# Nanobody substitutions against the CS1 type fimbrial major subunit

Target, the CS1 type fimbrial major subunit from Gammaproteobacteria: MPTEAFYVQPIGGDNWISTPQKLAYNPYTKKLDKLSKQMEAKSTIGSITGYLTNPAVMASGSDNIALSVKLGGVALSTTSTEVIKADDAKTGKLLELEVIPADAPVNGYAPGSYQGVVSMIFESEAP

Starting nanobody (numbered sequentially, as is the target): EVQLQASGGGLVQPGGSLRLSCAASGIILSEYNNSWYRQAPGKQREVVATIHRNGDTFYQDSVEGRFTISRDMAKNTVYLQMNSLKPEDTAVYFCNAVRRDGRLENYWGQGTQVTVSS

Computed backbone of the complex, before any changes:
Amino acid sequence: MPTEAFYVQPIGGDNWISTPQKLAYNPYTKKLDKLSKQMEAKSTIGSITGYLTNPAVMASGSDNIALSVKLGGVALSTTSTEVIKADDAKTGKLLELEVIPADAPVNGYAPGSYQGVVSMIFESEAP
Amino acid sequence: EVQLQASGGGLVQPGGSLRLSCAASGIILSEYNNSWYRQAPGKQREVVATIHRNGDTFYQDSVEGRFTISRDMAKNTVYLQMNSLKPEDTAVYFCNAVRRDGRLENYWGQGTQVTVSS
């Protein structure tokens, strides 16, 4: 019997998880860039589900910029959701992780230094 | 002294095939995870296929079923067989070898151009 495997991780050689990531601001478009990273995911156990431990935001004092978090096009929230079906998880997939800041309101982003933490949990469970 | 030499690119019609090769010197490729990346003009470099040390393979959705990554241990070479090529596959293709063995070793080859057009 093959050894059980379950992981969701950055593609090898990309050690970005251990460093702060910066979302650049473009003053011409007045938008923040998204974070886009390549991930690999596999499970011989079953499907892979994911959720956020807290709503994803960046904050500067009382000002917040919401962050949308997607893995392989699937939006993550504080509610667990299936990211990869069991058949696909068994073979493994390369997936894009996106962290997408909300657009500025009509008057633009409030000035400040915005920081936040995106904390994701992934689980795999036999059907 | 580590070198990865990518070759096999070219101009091909839609529906055609190419095989890319990445020959390595200074390392033994089978001790690394090997990947092919591509970069189209104005876009970020993206991974299209990976083969792990243990032989597991992973593919981007857009190429799965059309591309096959493999390696020849005797020739210390990793391949990307690209079938049913589409115009959106047009890019510079790069090979990569990665290992974390106490520290990160991360090697890149020079790119080889693949152009798919009528």

All structures and effects on binding were computed predictions, presumably reasonable, and none was measured.

## p.Ser35Thr + p.Asn106Ile

The first candidate altered Ser35 in CDR1 and Asn106 in CDR3. Neither had assignable contacts, because the starting nanobody could not be placed reliably on the target. The variant showed reduced predicted binding. Its placement was also uncertain, leaving the drop unexplained, and the starting sequence remained the running best.

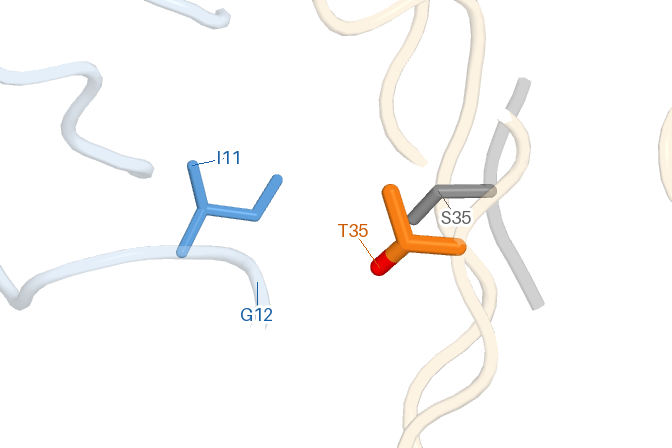
p.Ser35Thr near target Ile11 and Gly12, with the old side chain gray, the new one orange and target residues blue. In every panel, a dashed line is a polar contact in that particular model; the discussion ignores those that don't recur across predictions.

## p.Asp101Leu + p.Gly102Pro

These CDR3 neighbors likewise had no defined contacts. Against the running best, the pair was predicted to make a better binder, and both were carried forward. The nanobody now had a defined pose, although neither new residue touched the target consistently. Proline restricts the backbone, so the loop may have stiffened, but its effect could not be separated from replacing a charge with leucine.

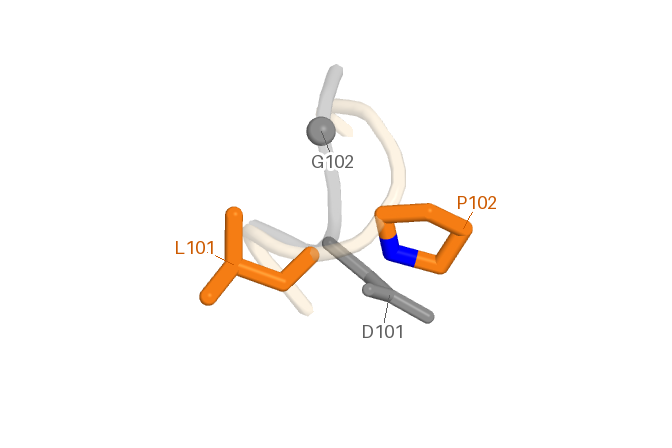
p.Asp101Leu + p.Gly102Pro, with no target residue close enough to draw.

## p.Asn106Asp

Binder Asn106 grazed Gly13 in a target loop. With aspartate here, the binder was expected to bind much less tightly, and the substitution was set aside. The pose became uncertain. Losing so light a contact hardly explained this, though the added negative charge may have been unfavorable near target Asp14 in this background.

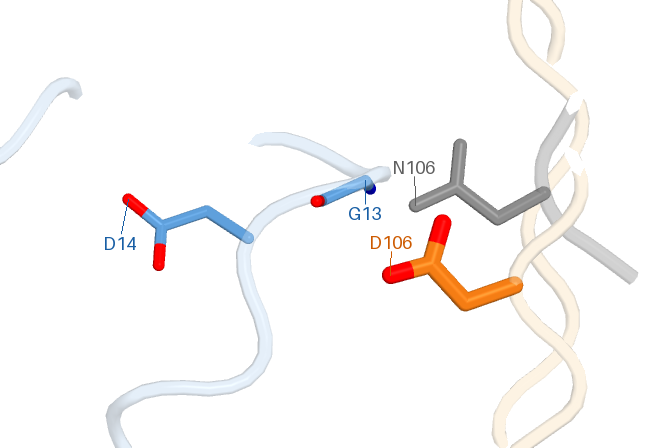
p.Asn106Asp beside target Gly13 and Asp14.

## p.His52Lys

His52 in CDR2 hydrogen-bonded to Glu40 on a target strand. The lysine variant showed sharply reduced predicted binding and was dropped. No reliable pose remained. Lysine can pair with glutamate, so the result suggested that the compact ring's geometry mattered more than a complementary charge.

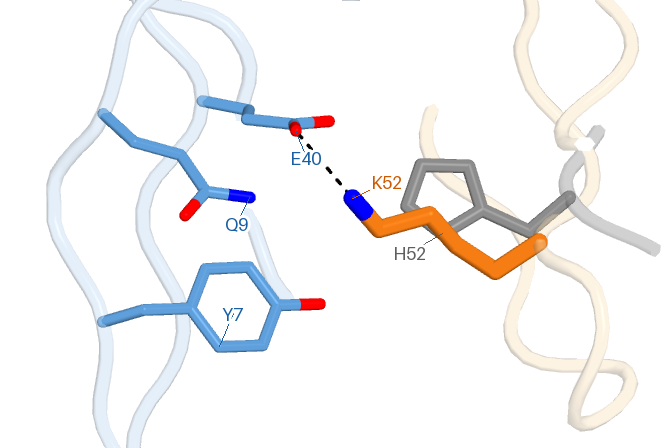
p.His52Lys with target Tyr7, Gln9 and Glu40.

## p.Asp56Ser + p.Arg100Ile

Asp56 in CDR2 formed a salt bridge with target Lys42, and Arg100 in CDR3 hydrogen-bonded to the backbone of target Gly12. The pair was predicted to leave a far poorer binder than the running best and was discarded. The complex lost its definition. Serine lacks the charge for a salt bridge and isoleucine has no side-chain donor, so either could have been responsible.

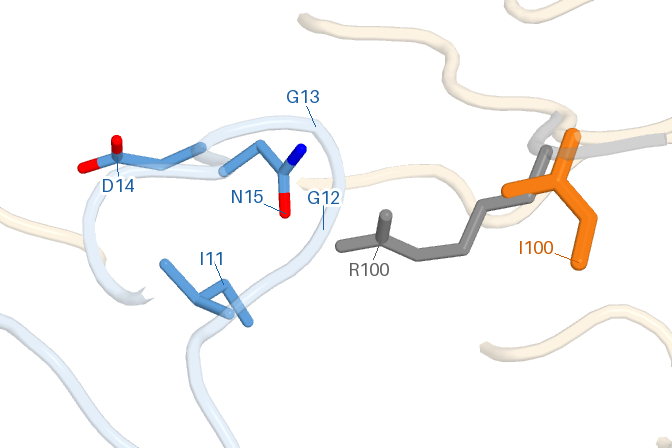
p.Arg100Ile, laid onto the earlier design's pose, with target Ile11 through Asn15.

## p.Phe58His + p.Leu104Phe

Phe58 in CDR2 rested against target Tyr7, Lys42, Gly92 and Leu94, while Leu104 in CDR3 brushed Gly13. With these substitutions, binding was expected to be much weaker, and neither was kept. The variant had no dependable placement. A polar ring may have suited the surface around Leu94 poorly, though the larger residue at 104 could also have contributed.

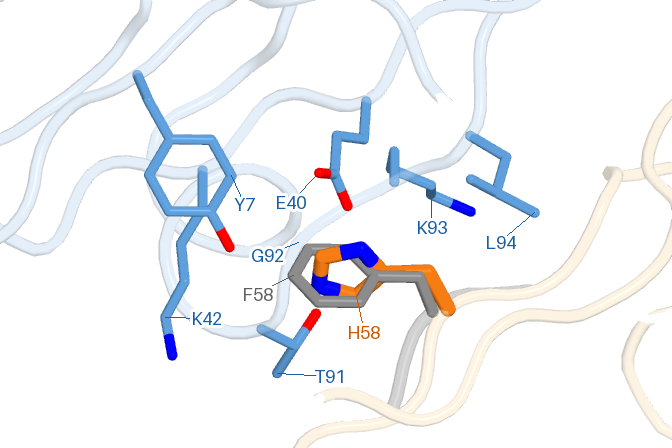
p.Phe58His among target Tyr7, Glu40, Lys42 and Thr91 through Leu94.

## p.Tyr59Leu + p.Leu104Arg + p.Asn106Glu

All three original residues made marginal contacts, Tyr59 in CDR2 with target Leu94, and Leu104 and Asn106 with target Gly13. The variant showed greatly reduced predicted binding and was rejected. Its contacts could not be assigned. Two new charges beside a glycine, which offers no charged partner, may have been costly, as may losing the ring at 59.

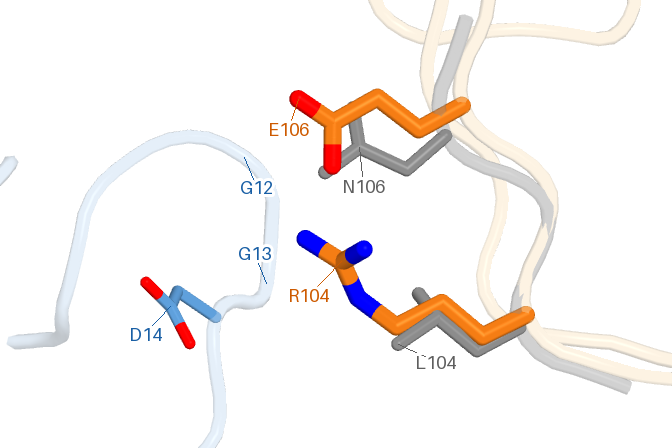
p.Leu104Arg + p.Asn106Glu beside target Gly12, Gly13 and Asp14.

## p.Tyr59Trp + p.Arg100His

Tyr59 lightly touched target Leu94, and Arg100 reached the backbone of target Gly12. Against the running best, this candidate was predicted to be a much poorer binder and went no further. The pose was again unresolved. Histidine may have been too short to replace arginine's hydrogen bond, but the bulkier tryptophan was not tested separately.

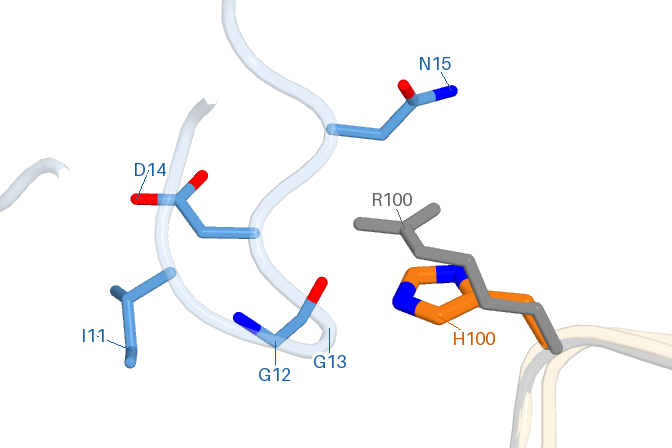
p.Arg100His, laid onto the earlier design's pose, with target Ile11 through Asn15.

## p.His52Arg

This candidate returned to the histidine that bonded to target Glu40. With arginine, the binder was expected to bind far less tightly, so His52 stayed. No trustworthy pose emerged. As with lysine, a long, flexible cation apparently could not stand in for the ring.

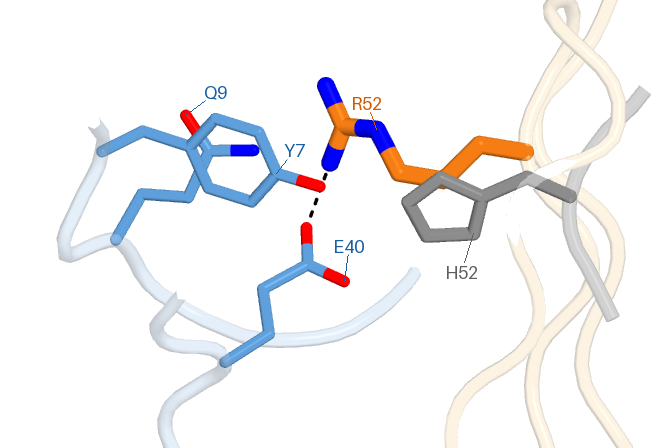
p.His52Arg with target Tyr7, Gln9 and Glu40.

## p.Thr50Trp

Thr50 in CDR2 lay against Ile11 in the target loop. The tryptophan variant showed a large fall in predicted binding and was not retained. It could not be positioned with confidence. The indole was probably too large for a space that threonine already filled.

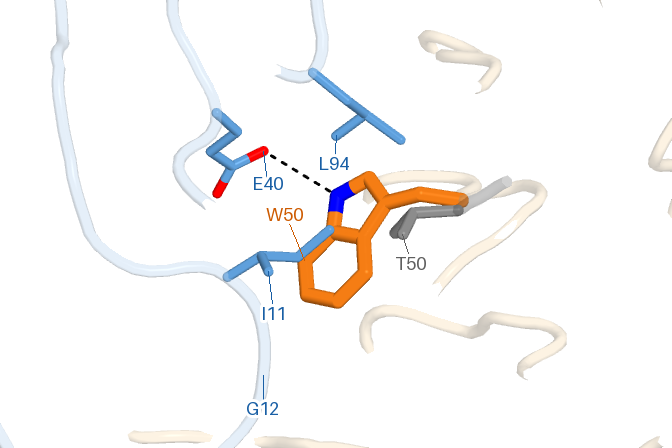
p.Thr50Trp with target Ile11, Gly12, Glu40 and Leu94.

## p.Phe58Val + p.Arg100Tyr + p.Asn106Leu

Phe58 contacted target Tyr7, Lys42, Gly92 and Leu94, Arg100 bonded to Gly12, and Asn106 skimmed Gly13. Together, the substitutions were predicted to leave a far poorer binder, and the running best stood. The binding mode became unclear. Valine may have had too little reach, or tyrosine may have missed the backbone bond, but no single cause was isolated.

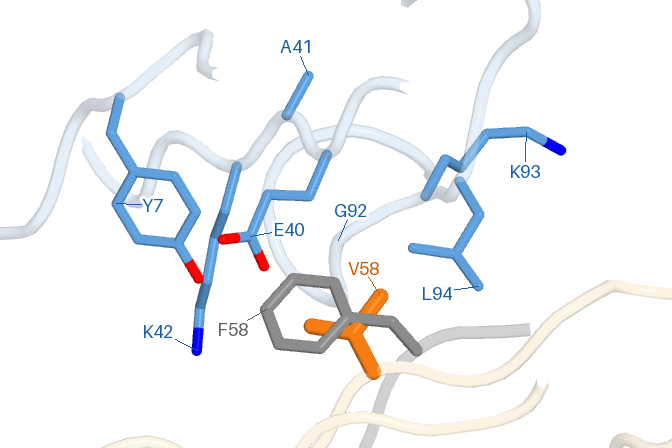
p.Phe58Val among target Tyr7, Glu40 through Lys42 and Gly92 through Leu94.

## p.Phe58Trp + p.Leu104Tyr

This candidate enlarged Phe58, between target Tyr7, Lys42, Gly92 and Leu94, and Leu104, at the edge of Gly13. The binder was expected to bind much less tightly, and both substitutions were dropped. No clear pose survived, plausibly because one or both larger rings crowded the interface.

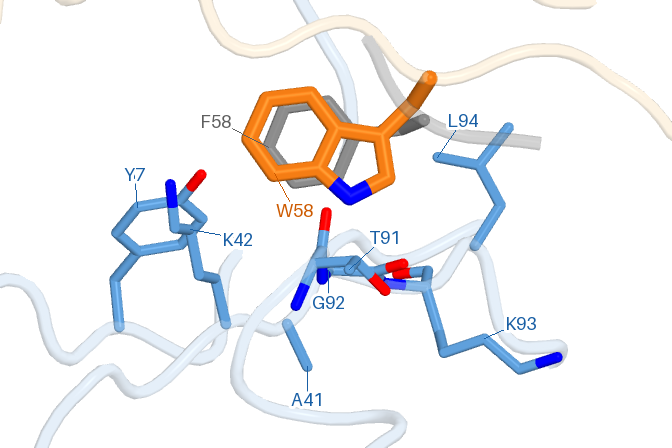
p.Phe58Trp among target Tyr7, Ala41, Lys42 and Thr91 through Leu94.

## p.Phe58Leu

Here only Phe58 changed, exchanging the ring that met target Tyr7, Lys42, Gly92 and Leu94 for an aliphatic side chain. The variant showed greatly improved predicted binding and became the running best.

Leu58 nestled against target Gly92, Lys93 and Leu94, giving up the contacts with Tyr7 and Lys42. Binder Asn106 also settled more firmly against target Gly13. Leucine, nonpolar but smaller than phenylalanine and longer than valine, probably let the whole nanobody seat better.

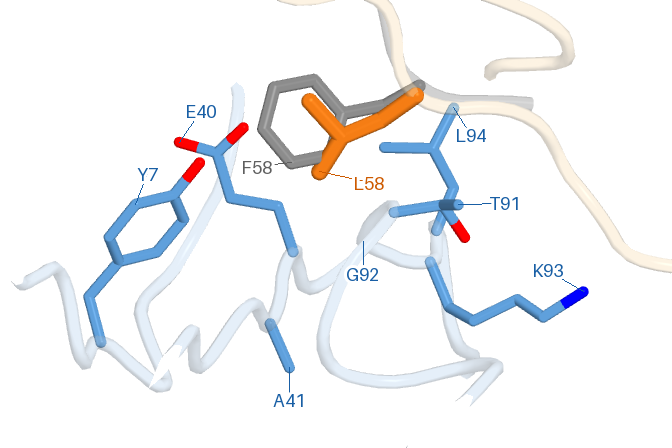
p.Phe58Leu among target Tyr7, Glu40, Ala41 and Thr91 through Leu94.

## p.Leu58His

Leu58 now lay along target Gly92, Lys93 and Leu94. Against the new running best, histidine was predicted to make a much poorer binder, so leucine stayed. The pose was no longer reliable. Made alone this time, the substitution supported the inference that this patch disfavored a polar ring.

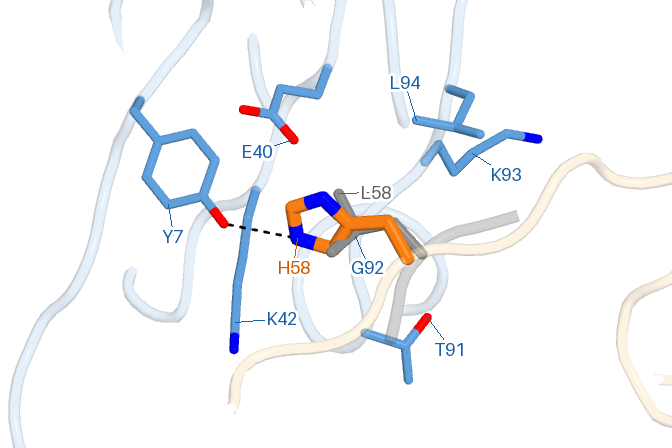
p.Leu58His among target Tyr7, Glu40, Lys42 and Thr91 through Leu94.

## p.His52Leu + p.Tyr59Arg + p.Arg100His

In the running best, His52 leaned on target Tyr7 and bonded to Glu40, Tyr59 shared a main-chain hydrogen bond with Leu94, and Arg100 bonded to the Gly12 backbone. With all three replaced, binding was expected to be far weaker, and the candidate was discarded. Its placement was uncertain. Leucine could not hydrogen-bond to Glu40 and histidine may have fallen short of Gly12, whereas arginine at 59 could in principle have kept the main-chain bond. Their individual costs remained unknown.

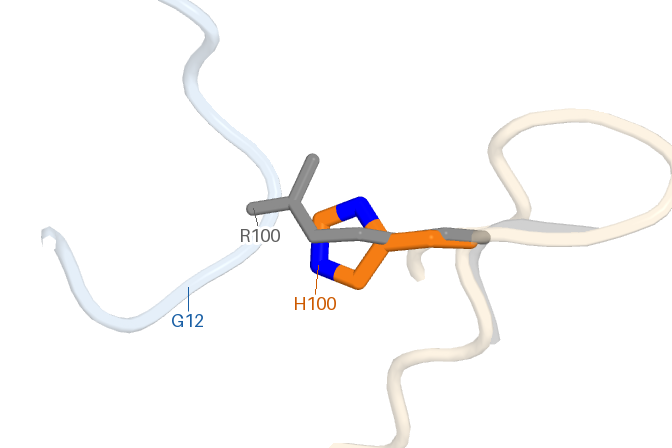
p.Arg100His, laid onto the earlier design's pose, with target Gly12.

## p.Asn34Val + p.Arg53Ser + p.Asn106Asp

Asn34 in CDR1 and Arg53 in CDR2 had no persistent target contacts, while Asn106 sat against target Gly13. The variant showed improved predicted binding and became the running best, with all three substitutions retained.

Val34 and Ser53 still made no lasting contact, and Asp106 kept the contact with Gly13, so the contacts did not explain the gain. The same aspartate had been strongly unfavorable earlier. Leu58 or the two accompanying substitutions may have made its charge tolerable.

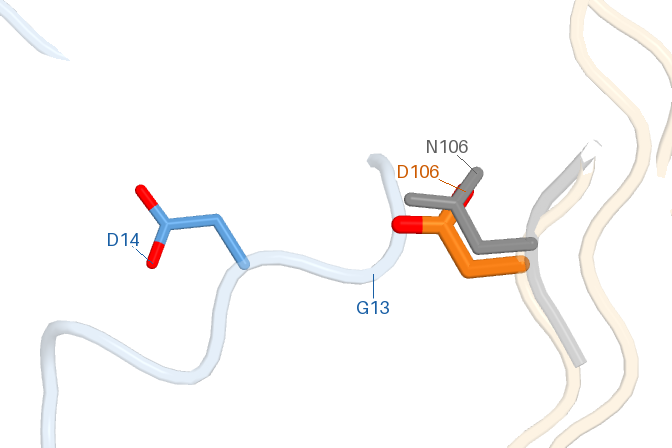
p.Asn106Asp beside target Gly13 and Asp14.

## p.Leu58Gly

This candidate removed the side chain that covered target Gly92, Lys93 and Leu94. It was predicted to leave a far poorer binder than the running best and was rejected. The nanobody lost its defined position, probably because glycine left the patch unfilled and loosened the backbone.

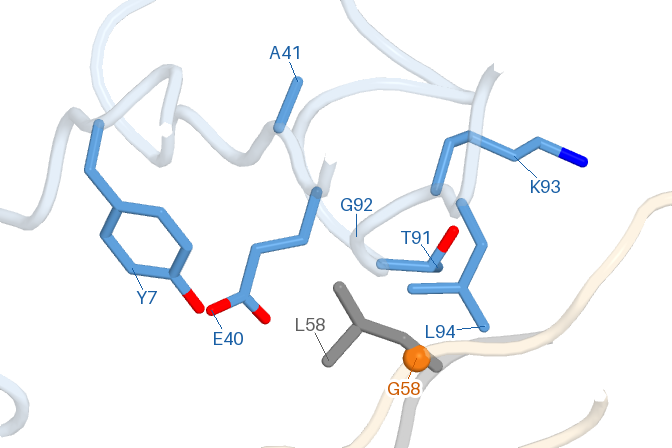
p.Leu58Gly among target Tyr7, Glu40, Ala41 and Thr91 through Leu94.

## The final design

The best design overall carried p.Asn34Val + p.Arg53Ser + p.Phe58Leu + p.Asp101Leu + p.Gly102Pro + p.Asn106Asp. It had a confidently modelled interface and was predicted to bind far better than the start.

Final sequence: EVQLQASGGGLVQPGGSLRLSCAASGIILSEYNVSWYRQAPGKQREVVATIHSNGDTLYQDSVEGRFTISRDMAKNTVYLQMNSLKPEDTAVYFCNAVRRLPRLEDYWGQGTQVTVSS

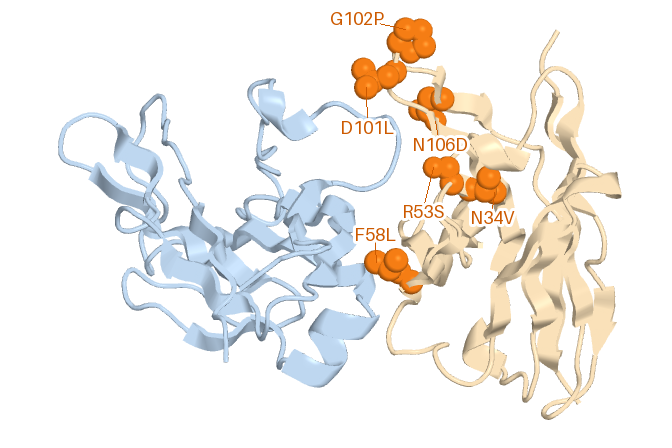
The final complex, with the target pale blue, the binder pale orange and side chains that differ from the start as orange spheres.

## What this target wanted from a binder

The predictions favored a nonpolar center around target Ile11 and Leu94. Binder Val47 and Thr50 touched both, and leucine, the best residue tried at 58, covered Gly92 through Leu94. Backbone hydrogen bonds linked binder Val47 to target Gln38 and binder Tyr59 to target Leu94.

Around that center, they favored histidine at 52 for target Tyr7 and Glu40. Acidic binder residues met the target's lysines, Asp56 pairing with Lys42, and framework Asp61 and Glu64 with Lys93. In CDR3, Val98, Leu104 and Asp106 lay against the target's Gly12–Gly13 loop, while Arg100 bonded to its backbone. Arg100, Asp56, Tyr59 and Leu104 were only replaced in combinations, so the case for keeping each was less certain.

The predictions disfavored tryptophan at 50, long cations at 52, and histidine or glycine at 58, while aspartate at 106 depended on its background. They also rewarded some substitutions away from the contacts, including the Leu101–Pro102 pair, which may have helped by shaping CDR3.